# Mutating a minibinder against a Vibrio copper(I)-binding protein

The target was a copper(I)-binding protein from Vibrio.

Target sequence, possibly a single domain of the protein: MKYRLFILITSLFATYTYAHDSLVIKEPYARATPPNAPTSAVFGTLINHSQTDEYIVAASSPSAGKIELHDMIQEGAVMKMRQVDQFTVPAQGTLELKPGSFHIMLFDLQHPFDEGEEITLQLMTQTGQSLLFIAPVKKIITSMPHHHH

Starting binder sequence: MSRFLDLDGFTVIVQKLFNGNPALESESPFGEHYLIADKEGNFTIETWDNPPEEQVKKVEKVFRKAVESGKVTLELLEKLIEEIEEERKKEKLQ

Computed backbone of the complex, before any changes:
Amino acid sequence: MKYRLFILITSLFATYTYAHDSLVIKEPYARATPPNAPTSAVFGTLINHSQTDEYIVAASSPSAGKIELHDMIQEGAVMKMRQVDQFTVPAQGTLELKPGSFHIMLFDLQHPFDEGEEITLQLMTQTGQSLLFIAPVKKIITSMPHHHH
Amino acid sequence: MSRFLDLDGFTVIVQKLFNGNPALESESPFGEHYLIADKEGNFTIETWDNPPEEQVKKVEKVFRKAVESGKVTLELLEKLIEEIEEERKKEKLQ
């Protein structure tokens, strides 16, 4: 009895540790799209609970034909966006994926993303580990001064 | 993989919409802006998610200048989309 319970606890704990404990994503979501647009983006907060930096090097989804890791820099009136080779999530730290900053860019969508849908994503680390999660589709709503007064 | 263009410092994304029309997408933290070509080479601008009017005017000025100067044409967008699609076919063969 003790060995069977211990094996179950060890397997669950090892699976959780191997797949989820060191790197998780908090509050992931995908951008809802206009009816004809074949691109979207995924946002959320990556959290690294391990003592070593984690590197996201790729992503995939059955909902998109191609996925790229992007950074965006807004300098006044100028908008710069580029593909990056990786996201770095510092040891015991976080990386925020948000509009106007780091994000996961989805190209060649299978269909437009409507609010209320869910999409499945897999992120791959440099060491070959993966993070599988579901991102609900949401409209991008920004808190701007316009809603006061 | 050259899905991007630079228009006056703005990075824009070359796309083919689901209806087949070529487009450029400009993203911002406040919404998305599209420059869309029809089959006759006419361009329209669409904006989504109600970004601030100042942001809309900036992007529309950039898009309008690019079309009026001939920097962006239907023929250019069709060529870029064809190249993107060819690259995609080669990637699938790996």

Every structure and effect described here came from computer modelling of the interface, and none was confirmed by experiment.

## 1. G9T

Against the target, G9T made for a far worse predicted binder. Binder G9 sat in a loop that grazed target V78, M79 and K80, and with threonine there the binder could not be placed reliably. Glycine fits tight spaces and backbone angles that a branched side chain cannot, so crowding or loop strain may have been responsible. The starting sequence remained the working design.

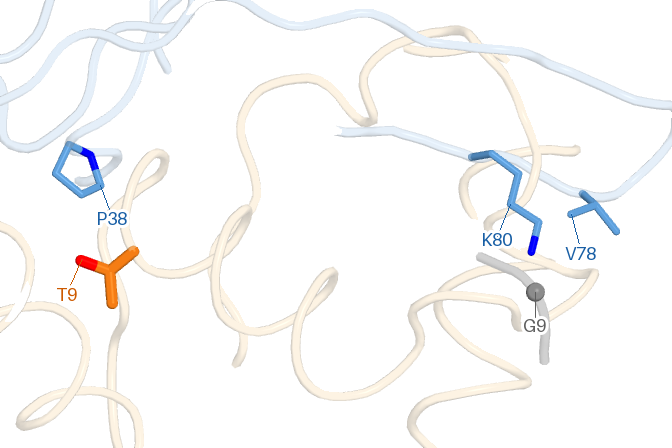
G9T overlaid on the earlier pose, with the old residue in gray, the new side chain in orange and target P38, V78 and K80 in blue. Only one of the repeated predictions is pictured each time, with dashes for its possible hydrogen bonds; the text follows the consensus of the predictions, so the two can differ.

## 2. T11L/P29H/F30I

In this binder, T11L/P29H/F30I sharply reduced predicted binding and was discarded. Binder T11, on strand 2, had paired its backbone with target M79, rested against K80 and M81, and hydrogen-bonded to the M81 backbone. In a binder loop, P29 had touched target M79, P99 and G100, and F30 had touched target T142.

The mutant had no dependable pose. Leucine lacks threonine's hydrogen-bonding hydroxyl, one possible cost, but the three mutations could not be separated here.

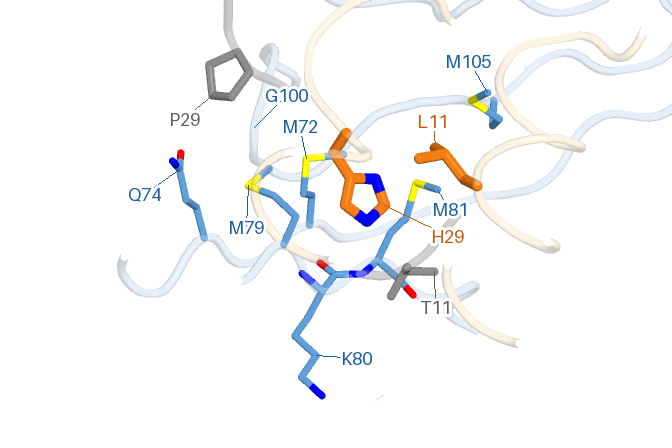
P29H and T11L overlaid on the earlier pose, with target M72, Q74, M79, K80, M81, G100 and M105.

## 3. F18P/W48N/R88K

Taken together, F18P/W48N/R88K appeared to strongly disfavor binding in the model, and the mutant was dropped. Binder loop residue F18 had made a backbone hydrogen bond with target N36 and covered target N36 to P38 and L109 to P112. Binder W48, on strand 5, had lain against target P34 and P35, while R88, on helix 2, had formed a salt bridge with target D108.

No reliable placement emerged. Aromatic rings pack well against prolines, so removing both rings plausibly hurt, although no single mutation could be blamed.

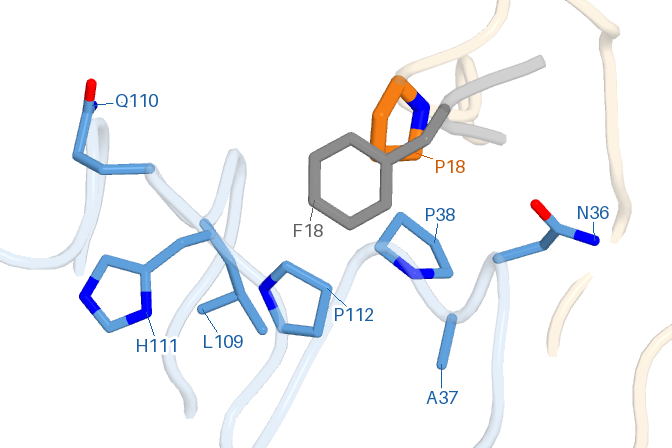
F18P with target N36, A37, P38 and L109 to P112.

## 4. P29H

Against the target, P29H made for a worse predicted binder and was not kept. Proline had nestled against target M79, P99 and G100, whereas histidine found no lasting partner. Binder T11 also lost its packing against target K80 and its hydrogen bond to the M81 backbone, and binder R88 came near the like charge of target K66. This patch may have been poorly suited to a larger, polar ring.

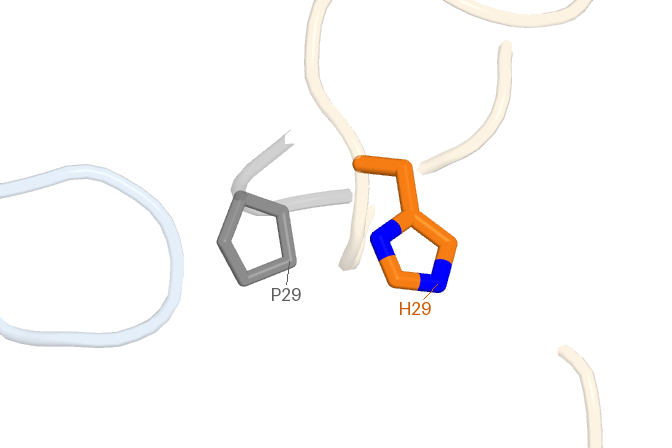
P29H, with the old binder overlaid on the new pose and no target residue near enough to draw.

## 5. F10V

In this binder, F10V did not appreciably alter predicted binding, and the working design kept phenylalanine. On binder strand 2, the ring had reached target A77, V78 and M79, whereas valine reached only M79. Binder N19 gained a backbone hydrogen bond to target N36, and binder E27 lost contact with target M72. A smaller hydrophobic side chain was apparently enough here.

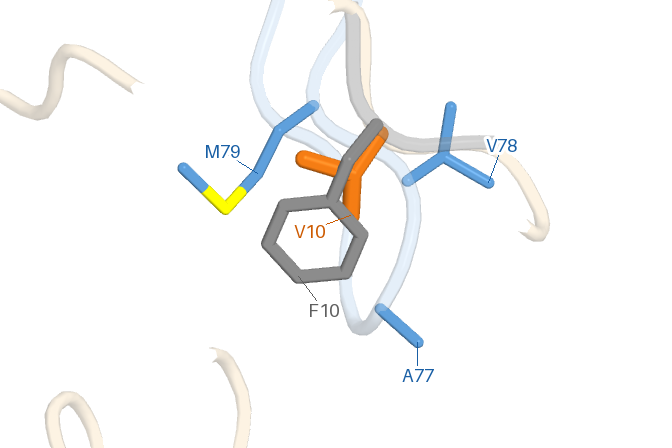
F10V with target A77, V78 and M79.

## 6. R3Y/F18N/F30V

Taken as a set, R3Y/F18N/F30V appeared to disfavor modelled binding heavily and was rejected. All three sat in binder loops, and position 3 had no stable target contact before or after. Binder N18 kept its backbone bond and packing with target N36 and added a hydrogen bond to the A37 backbone, but gave up the ring's packing on A37, P38 and L109 to P112. Binder V30 only brushed target T142, and binder I13 lost target F107.

A polar amide may have been a poor substitute for the broad nonpolar face of F18, though this mutant did not isolate that change.

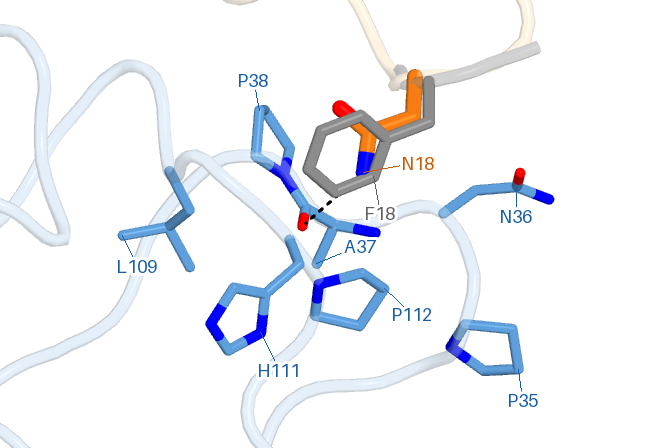
F18N with target P35 to P38, L109, H111 and P112.

## 7. F10Y/F18N/P29G

Against the target, F10Y/F18N/P29G made for a much poorer predicted binder, so the working design stood. The pose was too uncertain to assign new contacts. The mutations added a hydroxyl to the ring facing target A77 to M79, again removed the ring between target P38 and P112, and made the loop beside target P99 more flexible. Any of these could have contributed.

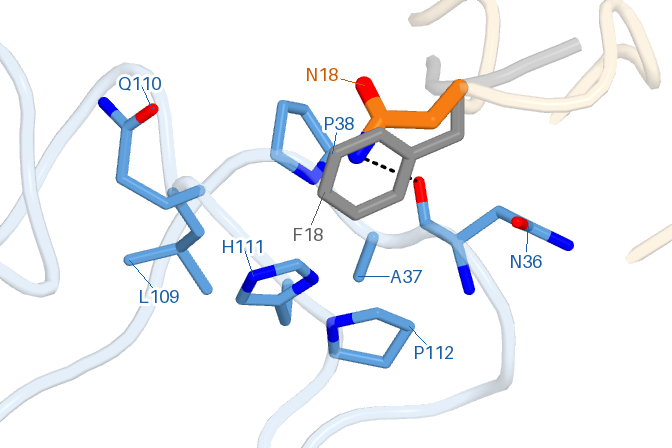
F18N beside target N36 to P38 and L109 to P112.

## 8. F30S

In this binder, F30S boosted predicted binding, and the mutant became the working design. Serine in this binder loop still touched target T142, as phenylalanine had, while binder E25 lost its hydrogen bond to target T39. These contacts did not explain the gain. A small polar residue may simply have suited the spot beside a target threonine better than a bulky ring.

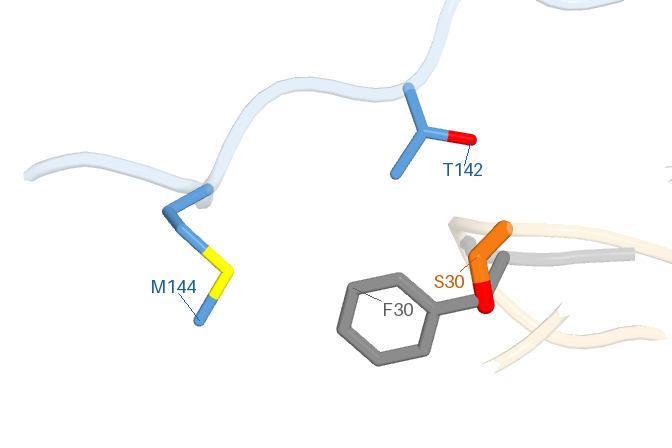
F30S with target T142 and M144.

## 9. F10Y/W48Y/D49E

Taken together, F10Y/W48Y/D49E appeared to greatly disfavor predicted binding and was set aside. The binder shifted on the target. Its W48 had lain against target P34 and P35, but Y48 lay against I140 and I141. Binder position 10 traded what was by now faint contact with target A77 and M79 for faint contact with V78, and loop position 49 lost its light touch on target K139 and I140.

A new salt bridge between binder D6 and target K80 accompanied the loss of binder T11's packing on that lysine. Tryptophan's larger ring may have helped anchor the original pose, but it was not tested alone.

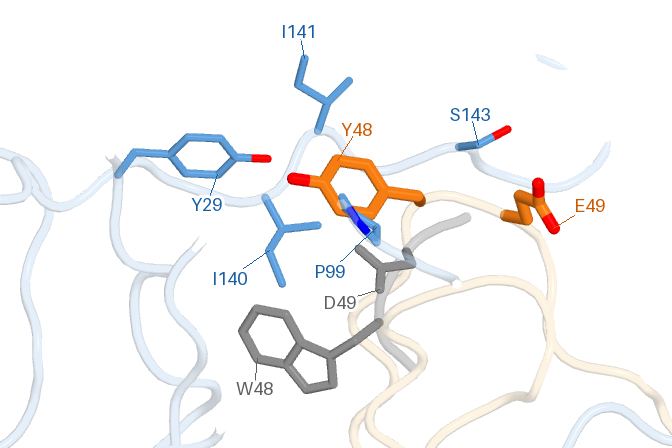
W48Y and D49E, with the old binder overlaid on the new pose, beside target Y29, P99, I140, I141 and S143.

## 10. E25M/E27D/P29G

Against the target, E25M/E27D/P29G made for an essentially unchanged predicted binder and was not adopted. Both glutamates, on binder strand 3, had formed salt bridges with target R31. Binder M25 now skimmed target T39 and M105, and the shorter D27 leaned on target M72 instead of M81 and M105. Binder G29 gave up target M79 and only grazed M72, P99 and G100.

Binder D49 took up a salt bridge with target R31, which may have offset the lost pairings.

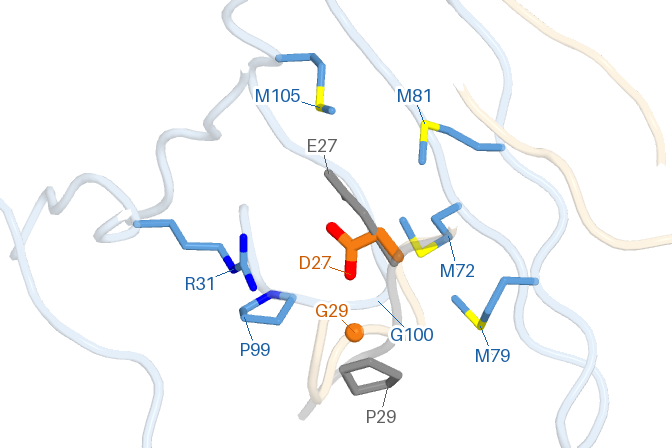
E27D and P29G with target R31, M72, M79, M81, P99, G100 and M105.

## 11. E25M/E32L/K58A

In this binder, E25M/E32L/K58A boosted computed binding, and all three mutations joined F30S in the working design. Binder M25 again exchanged a salt bridge with target R31 for light contact with T39 and M105. On strand 4, binder L32 also gave up a salt bridge with R31, but kept packing against it and reached target P34. On helix 1, A58 just touched target A77, where lysine had made no stable contact.

Binder D49 paired with target R31, F10 settled against target A77, and Q55 hydrogen-bonded to the A77 backbone. Binder R3 and Y34 lost their packing on target F107 and A37, respectively. With binder E27 and D49 balancing the arginine's charge, nonpolar cover may have been worth more than extra carboxylates, though the gain belonged to the set as a whole.

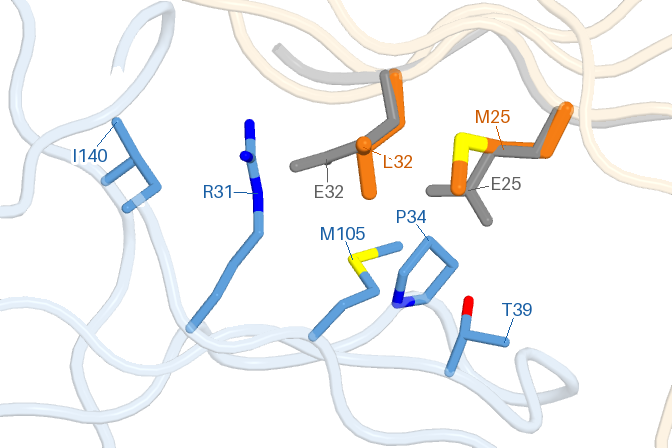
E32L and E25M with target R31, P34, T39, M105 and I140.

## 12. K16T

Taken on its own, K16T appeared to strongly disfavor predicted binding, and lysine was retained. Both side chains, on binder strand 2, scarcely reached target P38, so direct contacts did not explain the drop. The pose moved: binder F10 came off target A77 and V78, and T11 came off K80, while binder F4, D6 and G9 found new contacts with target F107, K80 and M79, respectively. The effect may have passed through the shape of the strand.

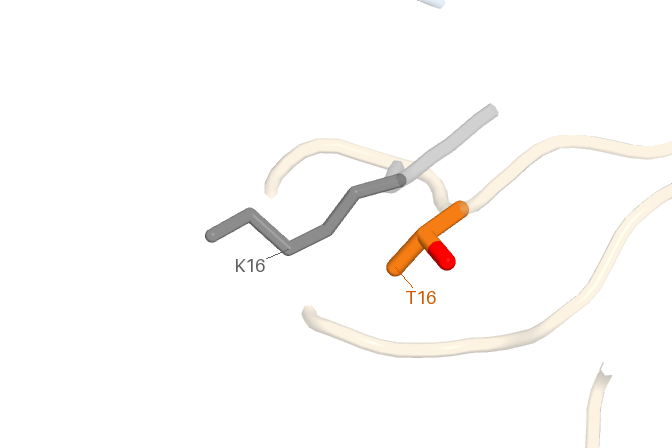
K16T, with no target residue near enough to draw.

## 13. I13V/N19Q/Q55M

Against the target, I13V/N19Q/Q55M made for a far worse modelled binder and was discarded. Binder I13, on strand 2, had pressed against target M81 and F107, which the shorter valine hardly reached. Binder loop residue Q19 kept contact with target N36 and added a hydrogen bond, while M55 lost glutamine's bond to the target A77 backbone.

The binder shifted, breaking the backbone pairing of its T11 with target M79 and the salt bridge of its E27 with target R31. Thinner packing and the lost helix anchor could each have contributed.

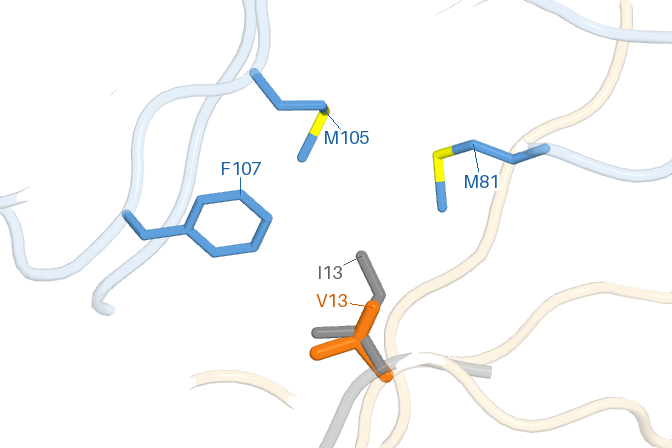
I13V with target M81, M105 and F107.

## 14. G9A/E27V/Y34F

In this binder, G9A/E27V/Y34F greatly reduced predicted binding and was not carried forward. Binder E27 had paired with target R31 and touched M72, and Y34, on strand 4, had rested on target P34. The mutant gave no trustworthy pose. Valine removed a charge partner for the arginine, phenylalanine removed a hydroxyl, and alanine replaced the loop glycine beside target V78 to K80. The result echoed G9T, but the cause remained unresolved.

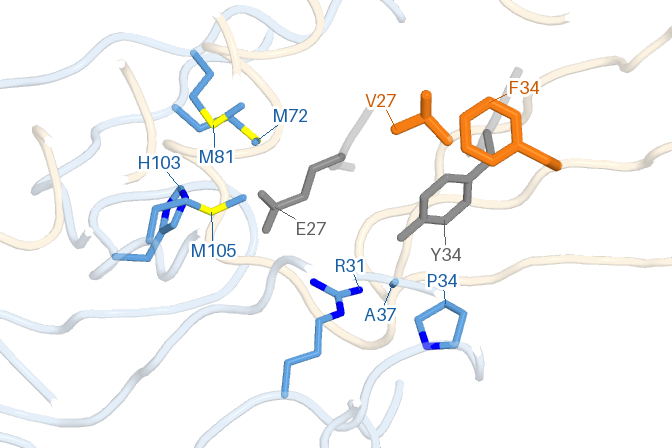
E27V and Y34F overlaid on the earlier pose, with target R31, P34, A37, M72, M81, H103 and M105.

## 15. F18L

Taken on its own, F18L appeared to be roughly binding-neutral in the prediction, and phenylalanine stayed. Leucine preserved the binder loop's backbone hydrogen bond with target N36 and its packing on N36, A37, P38, H111 and P112. It lost target L109 and Q110, and binder L17 drew away from target N36. Hydrophobic bulk therefore seemed to matter more here than aromaticity.

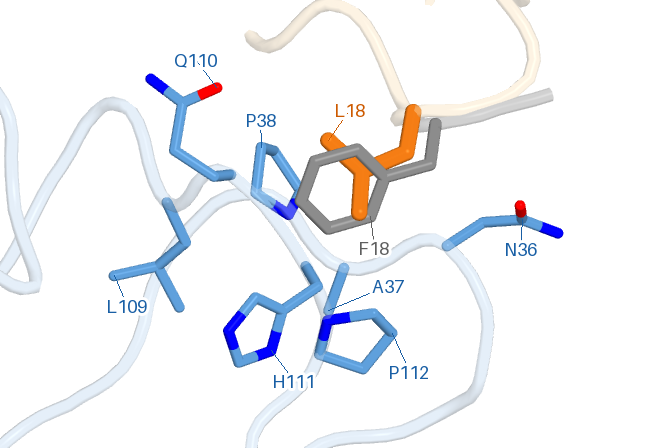
F18L with target N36 to P38 and L109 to P112.

## The final design and what the target wanted

The best design carried E25M/F30S/E32L/K58A. It was predicted to bind far better than the starting binder, with a confidently modelled interface.

Final binder sequence: MSRFLDLDGFTVIVQKLFNGNPALMSESPSGLHYLIADKEGNFTIETWDNPPEEQVKAVEKVFRKAVESGKVTLELLEKLIEEIEEERKKEKLQ

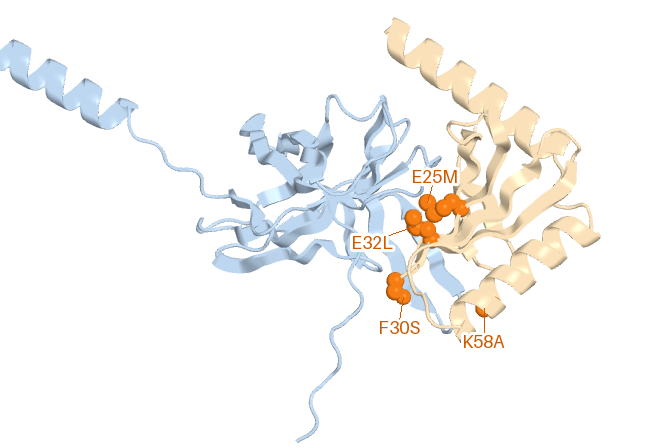
The whole final complex, with the target in pale blue, the binder in pale orange and the side chains that differ from the start as orange spheres.

The predictions favored a binder whose strand 2 lay along target A77 to M81, with T11 supplying hydrogen bonds, a hydrophobic residue at position 10, and I13 reaching target M81 and F107. They also favored a bulky nonpolar side chain at binder position 18, either phenylalanine or leucine, against target P38 and P112, and serine over phenylalanine at position 30.

Around target R31, the preferred arrangement combined acidic binder residues at 27 and 49 with nonpolar ones at 25 and 32. Binder W48 covered target P34 and P35, Q55 and a small A58 faced target A77, and R88 and E91 paired with target D108 and K66. These assignments, like those of T11 and I13, rested on modelled contacts and combined mutations, so they were less certain.

The predictions argued most directly against threonine at binder positions 9 and 16 and histidine at 29. More tentatively, they disfavored proline or asparagine at 18 and smaller side chains at 13 and 48.